User: Which surface of the DUF4325 domain-containing protein from Fusobacterium does this 84-residue minibinder cover?

Target sequence: MKIKVFEIIGGQFAVSAEKGKTLYDSIVKNISLGEIPIILDFEGIEMTISTFFNLAYGELFKDYTEEEVEKLVKFENAKEISLSQIKQVKINALKLYRRGVD

Starting design: SSLRNRRIEAVLRIISKVAKEMGSGFAKKVNMEIAYSLEQEAPVSVKEMIRMIRRVAKANPGLRGDARRAIKRVRELAALEAAQ

Predicted starting complex, target first:
């Protein structure tokens, strides 16, 4: 299932937790429908911040292992800075959700 | 809040339009600074964007021409919105 992030968040600026939650809800919906893997297409996105990815992507590690998330979610057309933010968000989420009590 | 997010996006629309007019080198430096400011929850306004463009120019002398033109355009677009 290919998701146009621009369409889901309604614009070019992925710069809030609210927009992140909207994308997260779309991801979880597609997982529940078996529409996997989910390809997040960042075409038309001009800016992202780590706060956005904490909600959109990092929250998945609460319910899924690292291996599961890597199979469920793929990224296309993301800028290098966005990929760096995604990587750090994953590292932080694994520390938070996969070590147990926080 | 959603009001803060709407204000931020309004300012980002102005600066995104201006950055596209100047070229990719300028746009890259400005977008990096904006992303950093947003992560730090710093104020986002037309005035703060102009201050940030000046910092980019100071740190990147080769972009001073683009920065000067960008500041003029940001002021023009902000004035047009105030007049509507």
């Amino acid at each position: 299932m290919k998701i146009k992030v621009f369409e889901i968040i309604g614009g070019q600026f992925a710069v809030s937790a609210e927009k992140g939650k909207t994308l997260y809800d779309s991801i979880v919906k597609n997982i529940s429908l078996g529409e996997i893997p989910i390809i997040l297409d960042f075409e038309g996105i001009e800016m992202t911040i780590s706060t956005f990815f904490n909600l959109a992507y990092g929250e998945l590690f609460k319910d899924y292992t690292e291996e599961e998330v890597e199979k469920l979610v793929k990224f296309e057309n993301a800028k290098e800075i966005s990929l760096s933010q995604i990587k750090q968000v994953k590292i932080n989420a694994l520390k938070l959700y996969r070590r147990g009590v926080d | 809040s959603s009001l803060r997010n709407r204000r931020i996006e309004a300012v980002l629309r102005i600066i995104s339009k201006v950055a596209k007019e100047m070229g990719s080198g300028f746009a890259k430096k400005v977008n990096m600074e904006i992303a950093y400011s947003l992560e730090q929850e710093a104020p986002v306004s037309v005035k703060e964007m102009i201050r940030m463009i000046r910092r980019v120019a100071k740190a990147n002398p080769g972009l001073r021409g683009d920065a000067r033109r960008a500041i003029k355009r940001v002021r023009e677009l902000a004035a047009l919105e105030a007049a509507q």

Advisor: It covers two neighboring loop segments and the start of a helix. One segment carries the target's Phe13 and Val15. The other runs through Glu46, Met47 and Ile49 into Ser50 and Thr51, making a mostly hydrophobic patch with polar edges. The binder lays its first two helices across it. All structures and binding outcomes here are computed, and none has been measured.

User: The binder's Leu12, in helix 1, rests against the target's Phe13. What does Leu12 to Met do?

Advisor: Computed binding goes down, and the variant has no reliable placement on the target. Methionine is also hydrophobic, but it is unbranched and more flexible, so it may fill this space less well. Leucine stays.

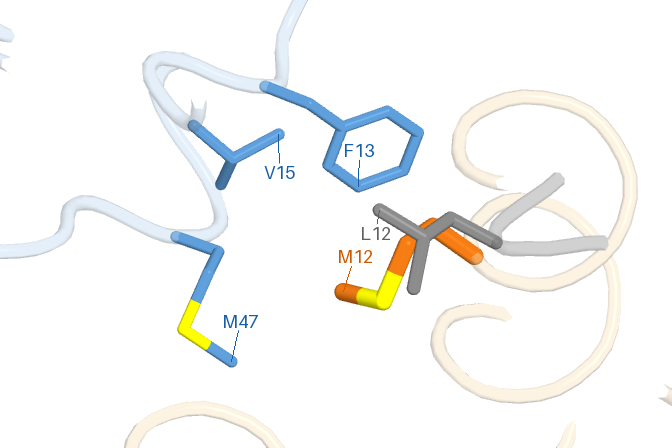
Leu12 to Met near the target's Phe13, Val15 and Met47, with the old side chain gray, the new one orange and target residues blue. Dashes in these pictures mark polar contacts in a single prediction; some don't hold up in repeat predictions, and the text doesn't count them.

User: Val18, also in the binder's helix 1, has no lasting contact with the target. What about Val18 to Pro?

Advisor: Computed binding is about the same, and proline makes no lasting contact either. Proline usually disrupts a helix, so this result is weak assurance that the fold would tolerate it. The substitution is not kept.

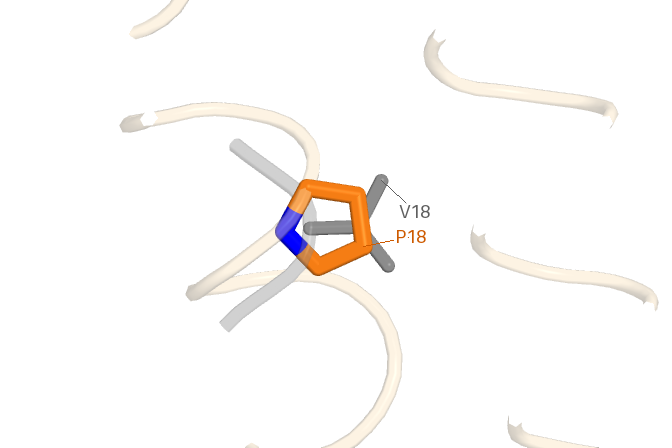
Val18 to Pro, with no target residue near enough to draw.

User: In helix 2, the binder's Leu38 lies against the target's Val15 and Ile49. How does Leu38 to Val fare?

Advisor: It is predicted to impair binding. Valine still meets Ile49 but no longer reaches Val15. The binder's Asn31 also loses the target's Met47, and its Glu39 loses a hydrogen bond to Ser50, while its Ala35 picks up Met47. Leucine's length probably lets it bridge the two loops, and it stays.

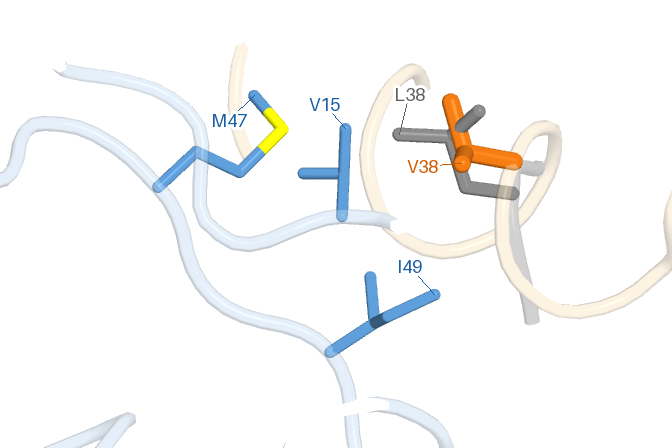
Leu38 to Val beside the target's Val15, Met47 and Ile49.

User: Ala35, on the same binder helix, only grazes the target's Thr48 and Ile49. What happens with Ala35 to Met?

Advisor: Computed binding goes up sharply. Methionine packs against the target's Met47 and Ile49 and extends to Ile81, on a separate helix. Its long, flexible side chain likely fills a hydrophobic hollow that alanine leaves empty. This variant becomes the working design.

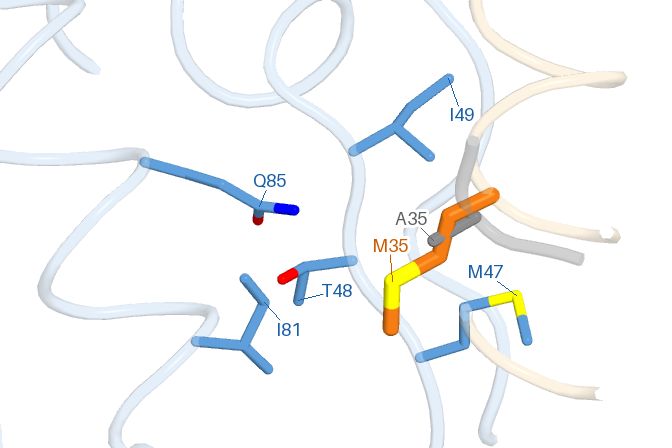
Ala35 to Met among the target's Met47, Thr48, Ile49, Ile81 and Gln85.

User: One variant combines Glu9 to Gln, Leu12 to Phe, Lys20 to Val and Asn31 to Gln. The binder's Glu9 and Leu12 touch the target's Phe13, Lys20 forms a salt bridge with Glu46, and Asn31 touches Met47. What is the result?

Advisor: The combination is computed to be strongly unfavorable, with no dependable binding arrangement. Valine cannot form the salt bridge, and phenylalanine may crowd the target's Phe13, but this variant alone cannot assign the blame. None of the four is carried forward.

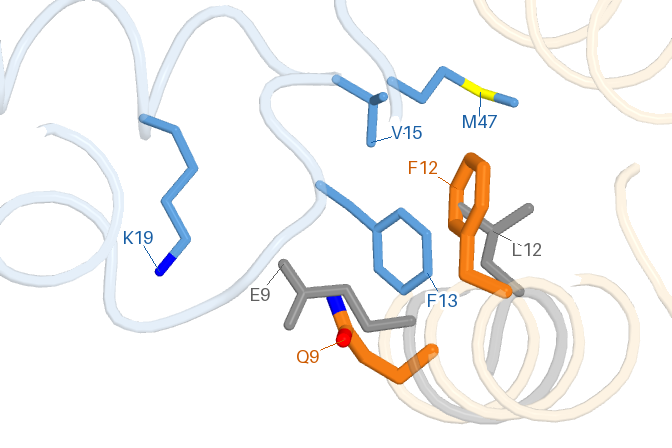
Leu12 to Phe and Glu9 to Gln, laid onto the earlier design's pose, near the target's Phe13, Val15, Lys19 and Met47.

User: The binder's Glu39, in helix 2, sits against the target's Ile49 and Ser50 and hydrogen bonds to Ser50 and Thr51, including their backbone. What does Glu39 to Phe give?

Advisor: Computed binding goes down steeply, and the binder finds no convincing position. A carboxylate suits the start of a helix, where backbone NH groups need partners, and here it has hydroxyls nearby too. An aromatic ring cannot replace those bonds, which probably explains the loss. Glutamate stays.

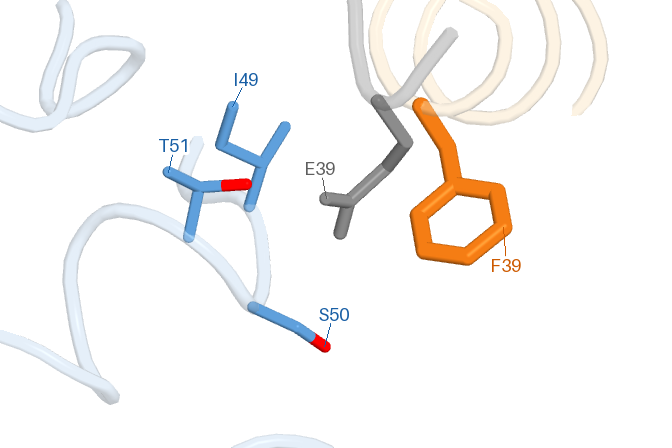
Glu39 to Phe at the target's Ile49, Ser50 and Thr51.

User: What about Leu12 to Phe on its own, where the binder's leucine meets the target's Phe13?

Advisor: That is predicted to impair binding severely, again without a trustworthy pose. It could by itself account for the drop in the four-substitution variant, though that does not clear the other three. With methionine also unfavorable, the site seems to need a particular shape as well as hydrophobicity. Leucine remains.

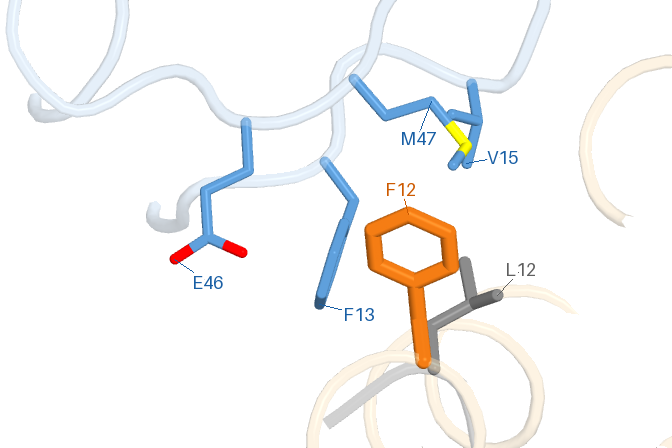
Leu12 to Phe, laid onto the earlier design's pose, near the target's Phe13, Val15, Glu46 and Met47.

User: The binder's Met32, in helix 2, makes no consistent target contact in the working design. And Met32 to Gln?

Advisor: The substitution is computed to be roughly neutral. Glutamine makes no consistent contact either, so there is apparently little to gain or lose at the interface. Methionine is retained.

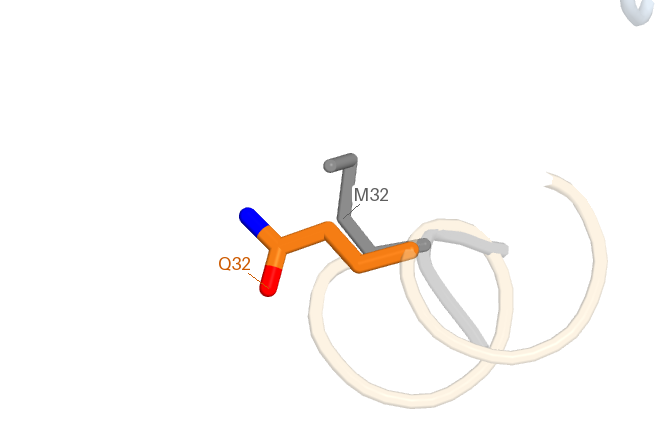
Met32 to Gln, with no target residue close enough to show.

User: Ser16, in the binder's helix 1, touches the target's Phe13 and hydrogen bonds to Glu46. How does Ser16 to Ile turn out?

Advisor: It is predicted to improve binding. Isoleucine gives up the hydrogen bond and packs against Phe13, Glu46 and Met47. Burying more nonpolar surface between the two loops probably outweighs an exposed polar bond, especially as the binder's Lys20 already pairs with Glu46. Ile16 joins the working design.

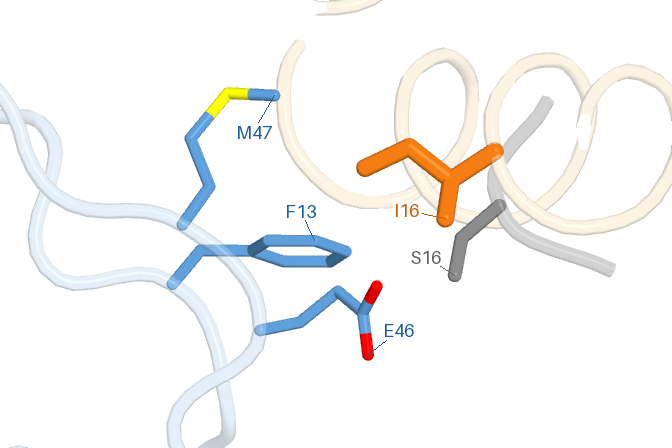
Ser16 to Ile beside the target's Phe13, Glu46 and Met47.

User: The binder's Asn31, in helix 2, leans on the target's Met47. What does Asn31 to Leu change?

Advisor: Computed binding holds about level. Leucine only brushes Met47, and the binder's Ile16 loses its contact with Glu46. A hydrophobic side chain seems to add little when it makes so little contact. The working design is unchanged.

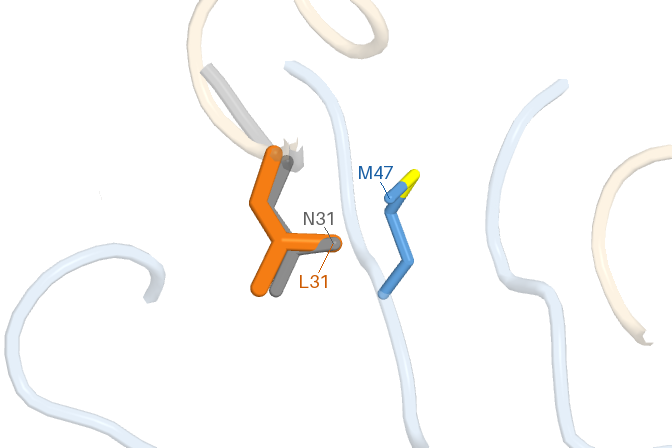
Asn31 to Leu next to the target's Met47.

User: Consider Arg13 to Ala, Lys20 to Arg, Ile34 to Phe and Met35 to Ala together. The binder's Arg13 touches the target's Phe13, Lys20 pairs with Glu46, Ile34 touches Met47, and Met35 contacts Met47, Ile49 and Ile81. What follows?

Advisor: Computed binding goes down by a wide margin. Arg20 preserves the salt bridge, but Ala13 hardly reaches Phe13, Phe34 hardly reaches Met47, and Ala35 keeps only Met47. The binder's Leu12 gains Val15 and Met47, while Ile16 loses Glu46. Removing Met35 is a likely cause, given its earlier effect, but the other substitutions may contribute. The variant is dropped.

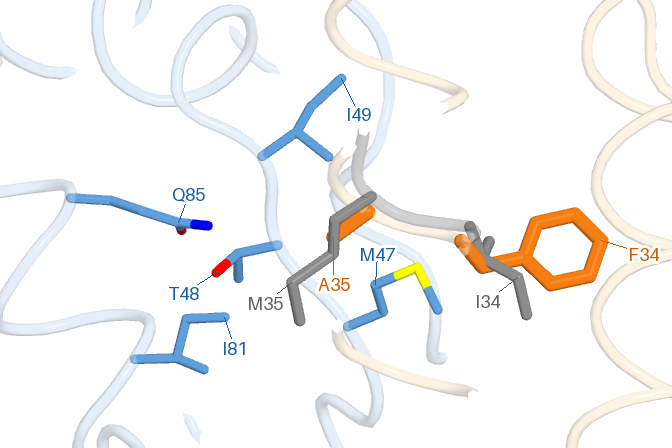
Met35 to Ala and Ile34 to Phe near the target's Met47, Thr48, Ile49, Ile81 and Gln85.

User: Another variant has Asn5 to Glu, Asn31 to Leu, Ile34 to Val and Met52 to His. The binder's Asn5, in helix 1, hydrogen bonds to the target's Glu18, Asn31 and Ile34 touch Met47, and Met52, in helix 3, has no regular contact. How does it do?

Advisor: This set is computed to be favorable. Glu5 forms a salt bridge with the target's Lys19, Val34 still packs against Met47, Leu31 only skims it, and His52 has no regular contact. The new charge pair is a plausible reason, and Asn31 to Leu alone is about neutral, but no single substitution can be credited. All four enter the working design.

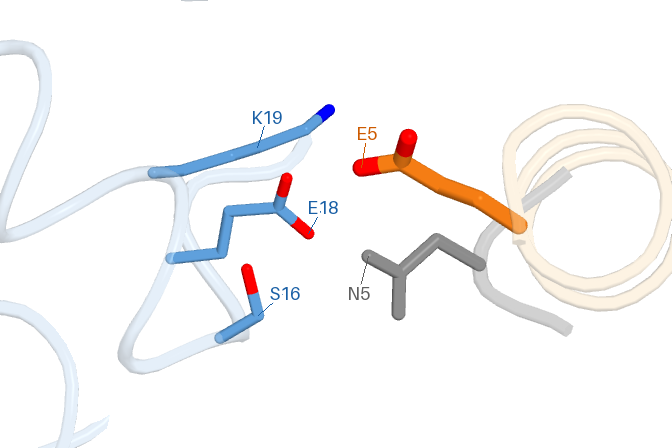
Asn5 to Glu near the target's Ser16, Glu18 and Lys19.

User: What about Glu5 to Asn, Arg13 to Ala, Lys20 to Arg and Leu63 to His? The binder's Glu5 and Lys20 pair with the target's Lys19 and Glu46, Arg13 touches Phe13, and Leu63, in a loop, has no stable contact.

Advisor: Together they are predicted to impair binding. Asn5 loses the salt bridge and only grazes the target's Glu18. Ala13 still touches Phe13, Arg20 still pairs with Glu46, and His63 makes no stable contact. This fits a useful role for Glu5, although the smaller side chain at binder position 13 could also matter. None is kept.

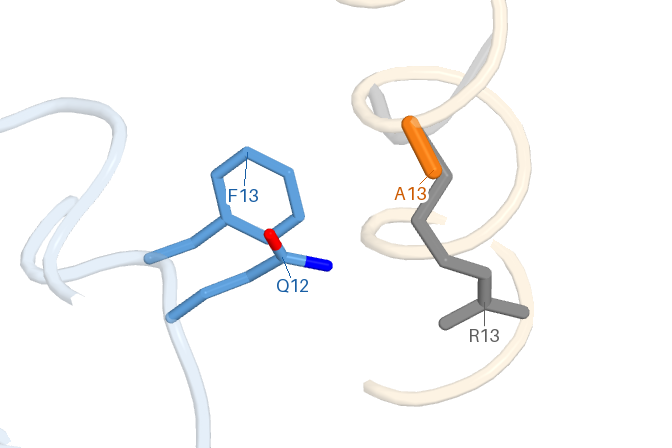
Arg13 to Ala beside the target's Gln12 and Phe13.

User: The binder's Glu39 still contacts the target's Ile49 and hydrogen bonds to Ser50 and Thr51. What does Glu39 to Ser do?

Advisor: Computed binding goes down. Serine makes only glancing contact with Ile49 and Thr51, and the hydrogen bonds disappear. Taken with the phenylalanine variant, this suggests the site needs a hydrogen bond acceptor with enough reach, perhaps also a negative charge. Glutamate stays.

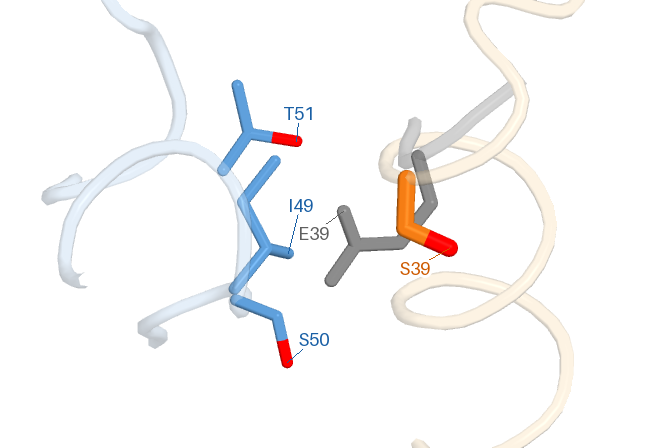
Glu39 to Ser at the target's Ile49, Ser50 and Thr51.

User: And Met35 to Ala alone, where the binder's methionine contacts the target's Met47, Ile49 and Ile81?

Advisor: That is computed to be highly unfavorable. Alanine just brushes Thr48 and Ile49, and a new contact between the binder's Leu31 and Met47 does not compensate. Adding and removing methionine have large, opposite effects, which supports the idea that it fills a hollow. Met35 stays.

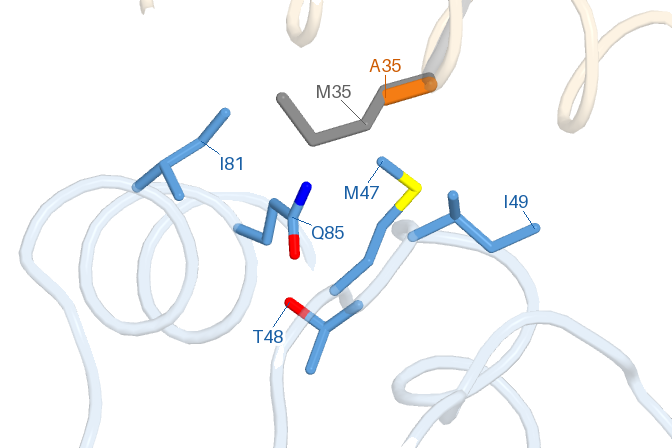
Met35 to Ala among the target's Met47, Thr48, Ile49, Ile81 and Gln85.

User: The binder's Leu12 still rests on the target's Phe13. How does Leu12 to Ile compare?

Advisor: Computed binding goes down sharply. Isoleucine touches both Phe13 and Met47. The binder's Ile16 trades Glu46 for Met47, and its Met32 loses a contact with Ile81 that the working design now has. These shifts do not clearly explain so large a drop. As with methionine and phenylalanine, the shape may simply fit less well, so leucine stays.

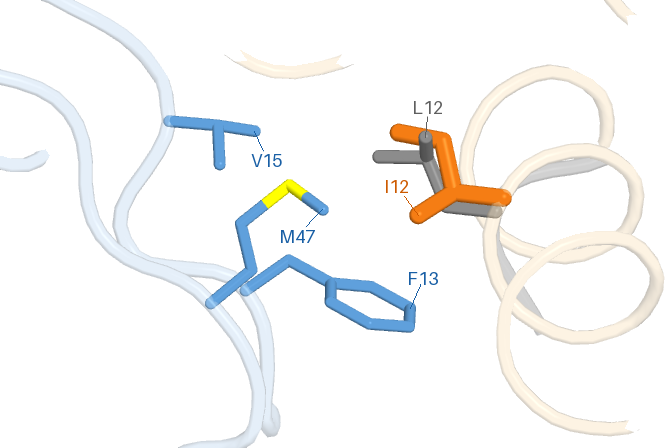
Leu12 to Ile near the target's Phe13, Val15 and Met47.

User: Which design is best overall, and what does this target want from a binder?

Advisor: The best carries Asn5 to Glu, Ser16 to Ile, Asn31 to Leu, Ile34 to Val, Ala35 to Met and Met52 to His. Its computed binding is far above that of the starting design, and its interface is predicted with confidence.

Final design: SSLRERRIEAVLRIIIKVAKEMGSGFAKKVLMEVMYSLEQEAPVSVKEMIRHIRRVAKANPGLRGDARRAIKRVRELAALEAAQ

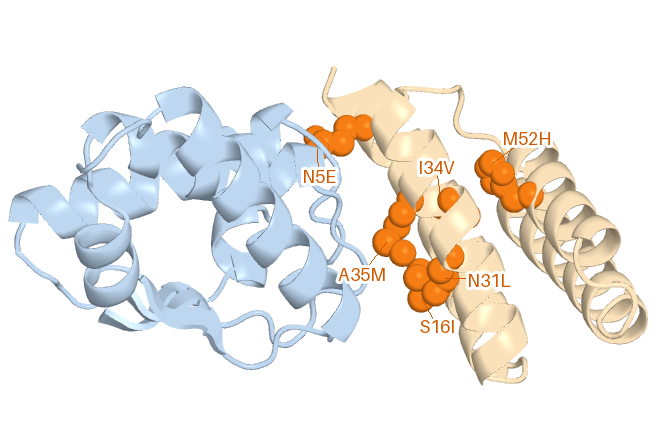
The whole final complex, with the target pale blue, the binder pale orange and side chains that differ from the start as orange spheres.

The predictions favor a hydrophobic center of well-fitted side chains. On the binder, that means methionine at 35 reaching the target's Met47, Ile49 and Ile81, leucine at 38 spanning Val15 and Ile49, and leucine at 12 and isoleucine at 16 against Phe13.

At the edges, they favor glutamate at binder position 39 for hydrogen bonds to the target's Ser50 and Thr51. Glutamate at 5 facing Lys19 and a positive side chain at 20 facing Glu46 also appear suitable, though neither is tested alone.

They argue against shortening the binder's side chains at 35 or 38, replacing Glu39 with a residue that cannot make its hydrogen bonds, and exchanging Leu12, even for a close hydrophobic relative.